# A nanobody against an Aphanomyces protein-disulfide reductase

The surface covered by the nanobody combined a largely nonpolar helix and its adjoining loop, a strand and loop near the N-terminus, and a short stretch carrying an aspartate and a proline. It belonged to a protein-disulfide reductase from Aphanomyces, possibly one domain of it. All structures and binding effects described here were computed, not measured.

Target: MWTELFGDQLLVHSTKQSSTVPTSTVLEGKVIVGLYFSAHWCTPCREFTPVLAAMYAKVVALHPEFEIVYISSDQSPGQFDATFDSMPFPALPYVNRDIKAELVASFNVPWVPFLVFVDAVGNVIERDGRRLFVSAKSVDTVWDSLSNPAMM

Starting nanobody: EVQLVESGGGLVQPGGSLRLSCAASGRTNPTILQGWYRQAPGKGRELVAGIYALNDRKGYADSVKGRFTISRDNAKNTLYLQMNSLRPEDTAVYYCAFLVLDESPKKIRVIYYWGQGTLVTVSS

Residues were numbered sequentially along each chain, not by an antibody scheme. Each mutant carried one change and was compared with the running best, initially the starting design.

## CDR3 and CDR2 across the target surface

The first mutant had glycine in place of CDR3 Leu101, which packed against the target's helical Ala57. This was predicted to diminish binding greatly. No reliable complex emerged, probably because glycine had no side chain to cover the small, nonpolar alanine.

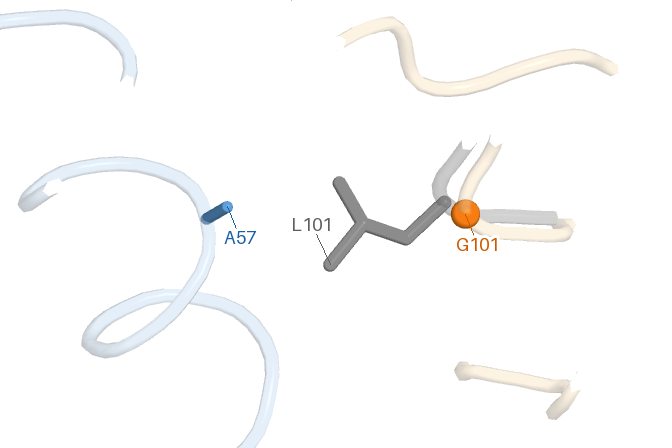
Glycine in place of Leu101 near target Ala57, with the old side chain gray, the new residue orange and target residues blue. Dashes in these pictures mark polar contacts in a single prediction; the description keeps to bonds found in a majority of the models.

Lysine was tried in place of CDR2 Tyr52, which rested on target Pro64. Predicted binding diminished sharply, and the binder's placement became uncertain. Aromatic rings stack well on proline, and a flexible, charged chain was presumably a poor substitute.

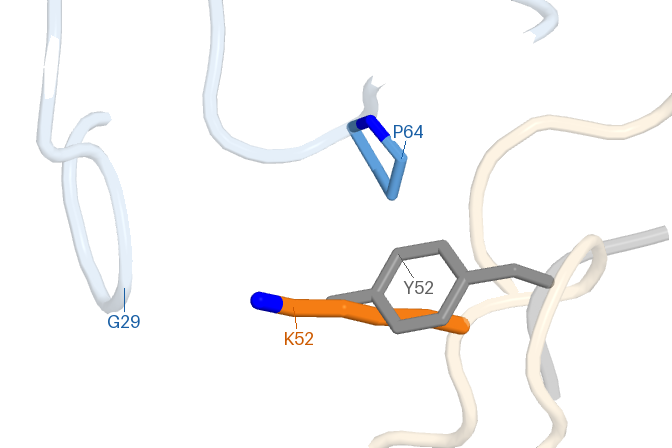
Lysine in place of Tyr52, with target Gly29 and Pro64.

CDR3 Arg109 lay against target His13 and formed a salt bridge with target Asp85. Tyrosine in its place was predicted to diminish binding. The neutral ring could not pair charges with the aspartate, but without a dependable structure the cause remained unclear.

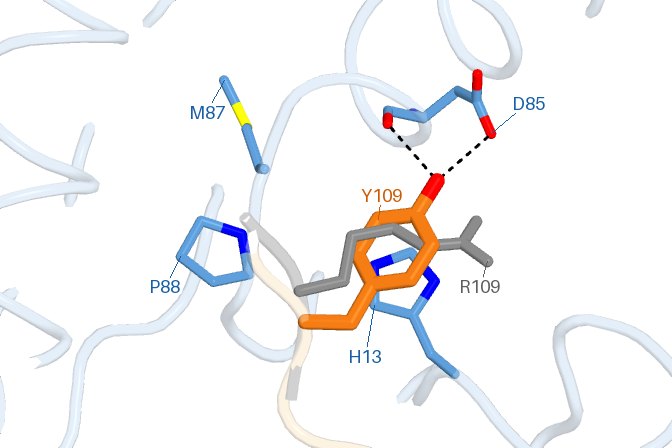
Tyrosine in place of Arg109, with target His13, Asp85, Met87 and Pro88.

Isoleucine was put in place of CDR2 Leu54, which touched target Leu62. The change was predicted to boost binding and became part of the running best. Isoleucine reached target Pro64 as well as Leu62, suggesting that its branching suited this nonpolar loop. Binder Trp114 also gained contact with target Thr25.

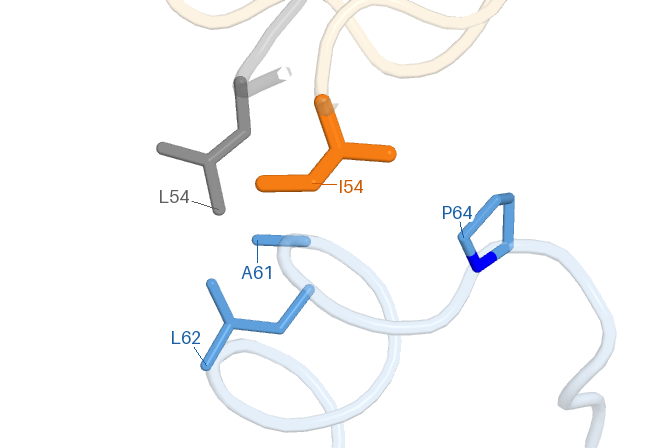
Isoleucine in place of Leu54, with target Ala61, Leu62 and Pro64.

With arginine in place of Tyr52, the partner of target Pro64, predicted binding diminished. Arginine still lay on the proline, although binder Trp114 left target Thr25. Its flat guanidinium group may have imitated the ring only in part.

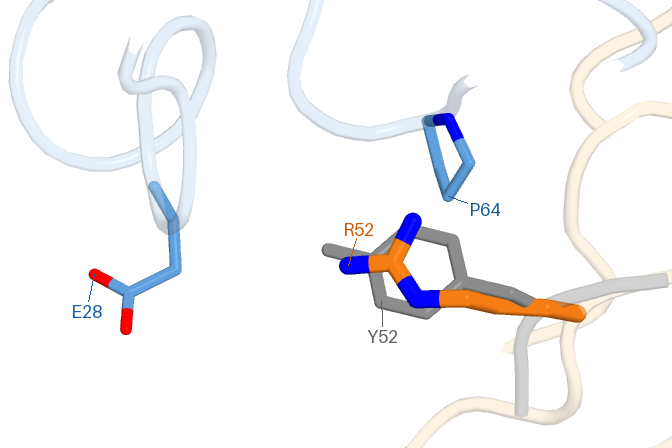
Arginine in place of Tyr52, with target Glu28 and Pro64.

## CDR3 along the helix and the aspartate patch

Another mutant placed asparagine instead of Leu101 over target Ala57. It was predicted to diminish binding severely and gave no trustworthy binding mode. Asparagine is close to leucine in size but polar, so this result and the glycine one pointed to a need for nonpolar bulk.

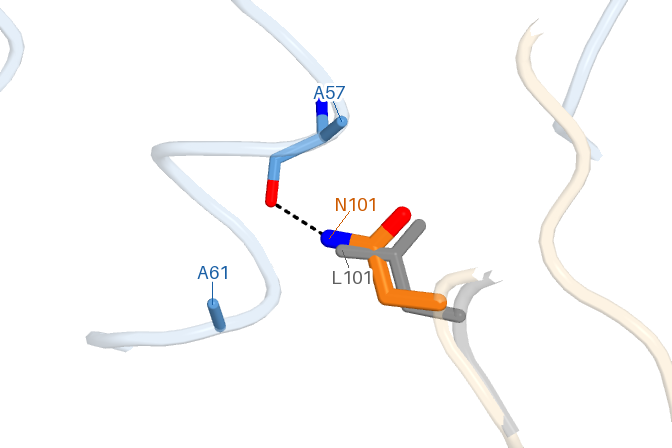
Asparagine in place of Leu101, with target Ala57 and Ala61.

Serine was tested in place of Ile108, which sat against target Ala53 and Pro88. The computed effect was greatly diminished binding. Serine only grazed target Ser86, Met87 and Pro88, while binder Ile32 lost target Val60 and binder Trp114 lost target Thr25. Removing a hydrophobic wedge apparently loosened the wider interface.

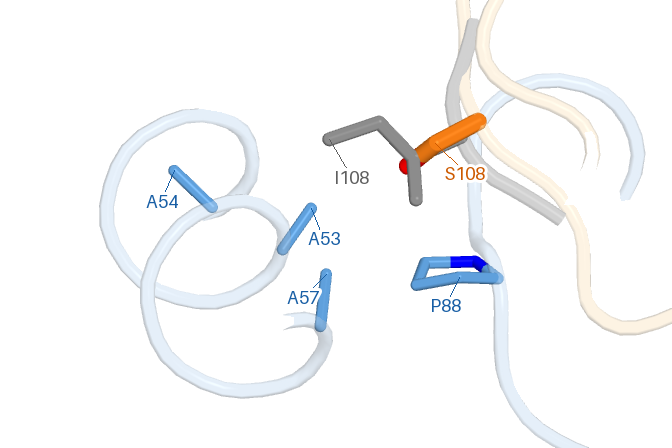
Serine in place of Ile108, with target Ala53, Ala54, Ala57 and Pro88.

Lys107 packed against target Asp85 and formed a salt bridge with it. Tyrosine in its place was predicted to leave binding about the same, and the running best kept lysine. The ring lay on target Asp85 and Ser86, and binder Arg109 traded its own salt bridge for packing. Binder Tyr112 shifted a hydrogen bond from target Ser14 to Thr15, and the Trp114 contact disappeared. New packing may have offset the lost charge pairs.

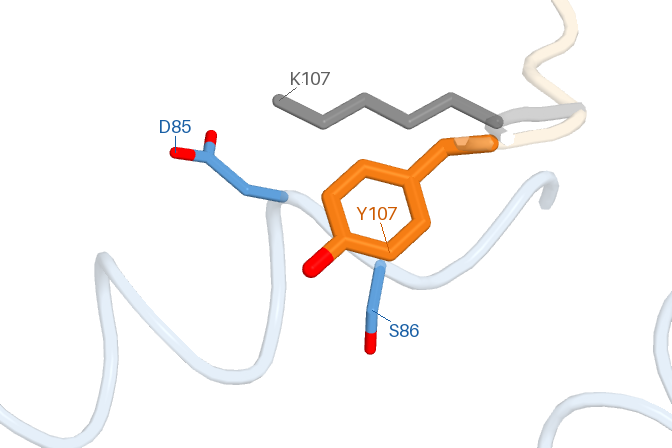
Tyrosine in place of Lys107, with target Asp85 and Ser86.

## The proline loop and the N-terminal strand

Methionine in place of Tyr52, on target Pro64, was predicted to diminish binding. It kept that contact, but binder Ile111, Tyr112 and Trp114 lost interactions with target His13, Ser14 and Thr25, respectively. Hydrophobicity without a rigid ring seemed insufficient.

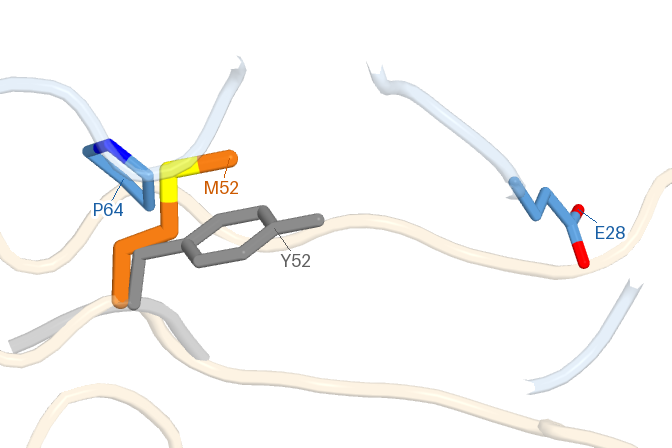
Methionine in place of Tyr52, with target Glu28 and Pro64.

CDR3 Tyr112 covered target Val12, and its backbone hydrogen-bonded to target His13 and Ser14. Threonine in its place greatly diminished predicted binding. The complex could not be modelled with confidence. Since threonine can make the same backbone bonds, the missing ring was the likelier cause.

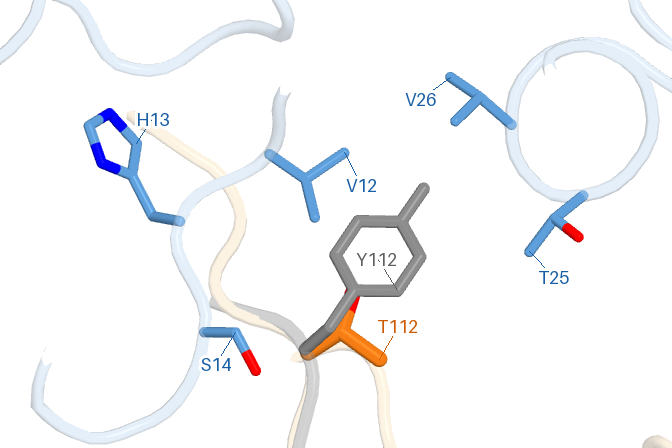
Threonine in place of Tyr112, laid onto the earlier design's pose, with target Val12, His13, Ser14, Thr25 and Val26.

## CDR1 and CDR2 at the end of the helix

Leucine was introduced in place of CDR1 Ile32, which touched target Val60. A boost in binding was predicted, and this mutant became the running best. Leucine contacted target Ala61 as well as Val60, perhaps because it branches farther from the backbone.

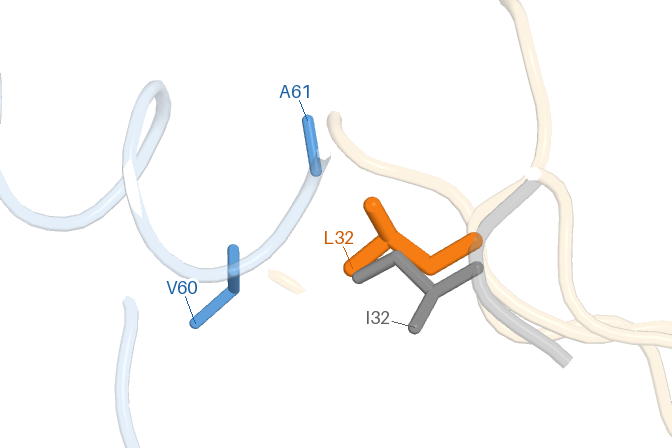
Leucine in place of Ile32, with target Val60 and Ala61.

Serine in place of Tyr52, the ring on target Pro64, was predicted to diminish binding greatly. It hardly reached the proline, and binder Leu32 lost target Ala61. Like the other substitutes here, it lacked the broad aromatic face that the proline appeared to favor.

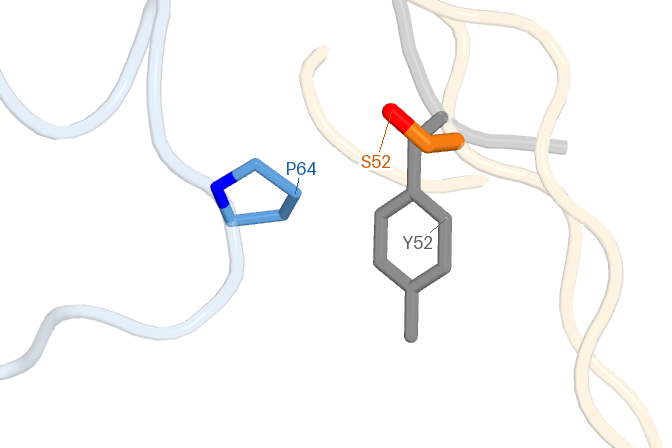
Serine in place of Tyr52, with target Pro64.

The next change put tyrosine in place of Leu32, which lay on target Val60 and Ala61. Predicted binding diminished steeply. Tyrosine merely brushed target Val60 and Glu67, and binder Ile111 came away from target His13. The ring was probably too large to settle against the helix.

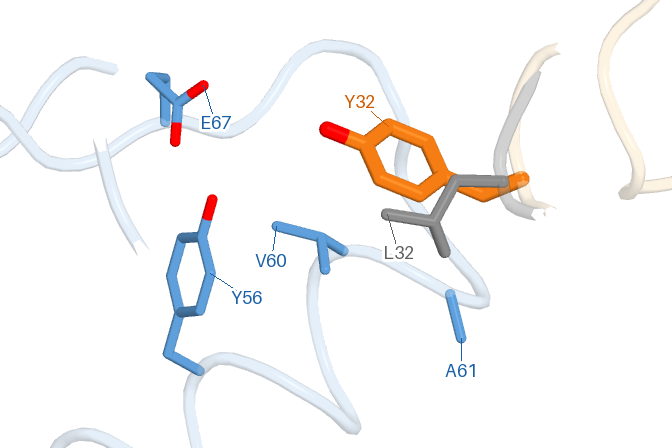
Tyrosine in place of Leu32, with target Tyr56, Val60, Ala61 and Glu67.

In the running best, Ile54 packed on target Pro64. Phenylalanine in its place had no clear effect on predicted binding and was not kept. It touched target Leu62 and Pro64, and binder Leu47 met target Glu28. The site seemed to accept either hydrophobic shape that reached the proline.

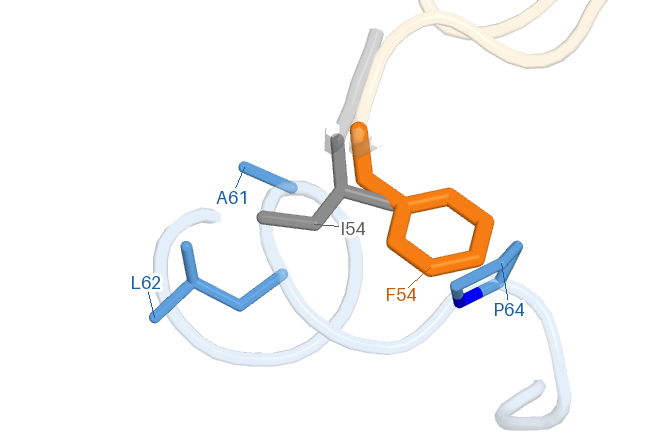
Phenylalanine in place of Ile54, with target Ala61, Leu62 and Pro64.

## CDR3 and the histidine loop

Threonine was tried in place of Ile111, which lay against target His13 and Ser14. It was predicted to boost binding and was carried into the running best. The same residues were contacted, so the contacts did not explain the gain. Threonine may have kept a useful branched shape while better matching these polar neighbors.

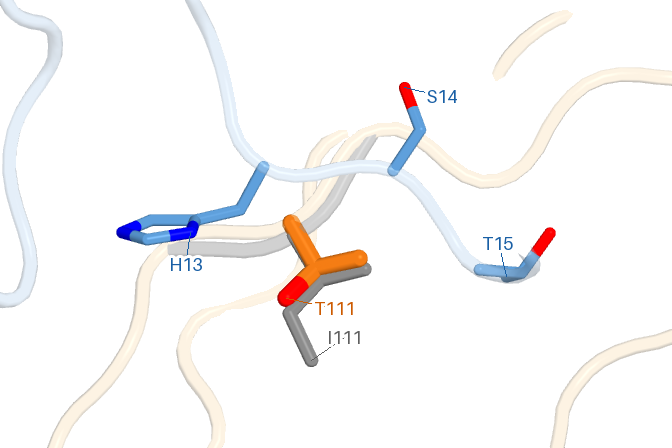
Threonine in place of Ile111, with target His13, Ser14 and Thr15.

Lys106 had no lasting contact with the target. Proline in its place was predicted to diminish binding. It made no steady contact either, so the effect was presumably indirect, perhaps a constraint on the CDR3 backbone.

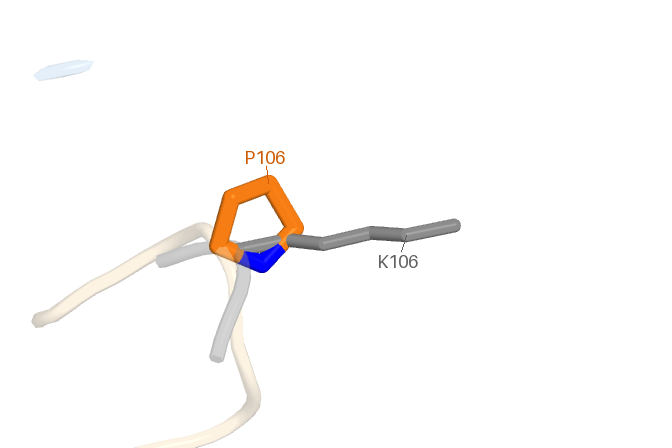
Proline in place of Lys106, with no target residue near enough to be drawn.

With glycine in place of Thr111, which packed on target His13 and Ser14, computed binding diminished. Only a faint contact with His13 remained. This suggested that threonine's advantage over isoleucine was not simply its smaller size.

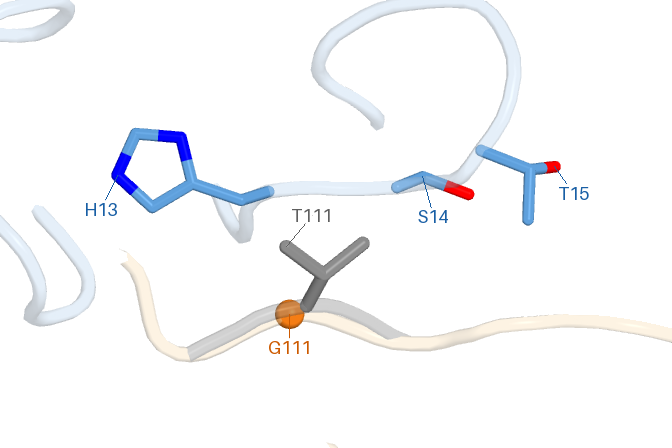
Glycine in place of Thr111, with target His13, Ser14 and Thr15.

Arginine was put in place of Tyr112, which covered target Val12 and now formed backbone hydrogen bonds with target His13 and Thr15. The mutant was predicted to diminish binding greatly and had no well-defined position on the target. Like threonine, this long, charged chain apparently could not replace a ring over the valine.

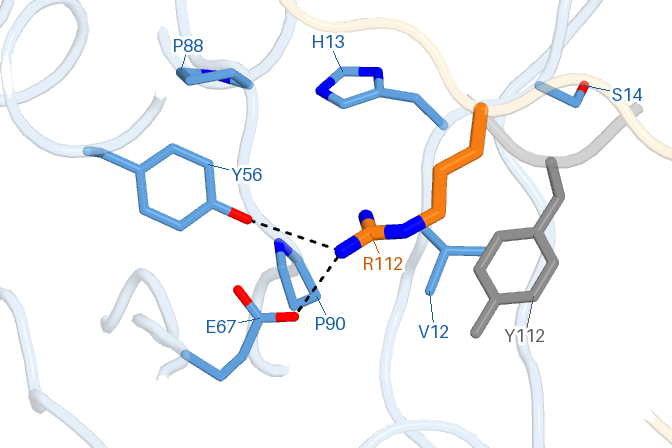
Arginine in place of Tyr112, with target Val12, His13, Ser14, Tyr56, Glu67, Pro88 and Pro90.

## The interface as a whole

The best design overall carried leucine in place of Ile32, isoleucine in place of Leu54 and threonine in place of Ile111. Together these changes were predicted to boost binding greatly over the start, and the interface was modelled with confidence. In this model Leu32 retained target Val60 but not Ala61.

Final nanobody: EVQLVESGGGLVQPGGSLRLSCAASGRTNPTLLQGWYRQAPGKGRELVAGIYAINDRKGYADSVKGRFTISRDNAKNTLYLQMNSLRPEDTAVYYCAFLVLDESPKKIRVTYYWGQGTLVTVSS

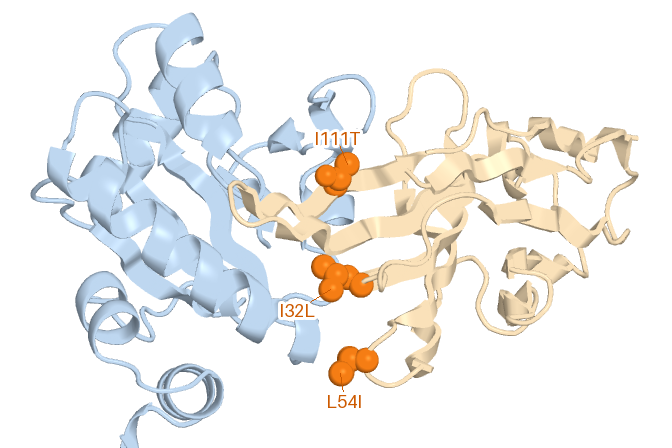
The whole final complex, with the target pale blue, the binder pale orange and the side chains that differ from the start as orange spheres.

The predictions favored aliphatic side chains along the target helix: binder Leu32 on Val60, Leu101 on Ala57, and Ile108 between Ala53, Ala54 and Pro88. They favored tyrosine at binder positions 52 and 112, over target Pro64 and Val12, and isoleucine or phenylalanine at 54. Beside target His13 and Ser14, small, polar threonine was preferred at binder position 111. Near target Asp85, arginine was preferred to tyrosine at binder position 109, whereas 107 accepted lysine or tyrosine. Binder Tyr37, Arg45, Val110 and Tyr113 also contacted the target but were never varied.

The changes to avoid, according to the predictions, were small or polar residues at binder positions 101 and 108, nonaromatic ones at 52 and 112, a bulky ring at 32, glycine at 111 and proline at 106.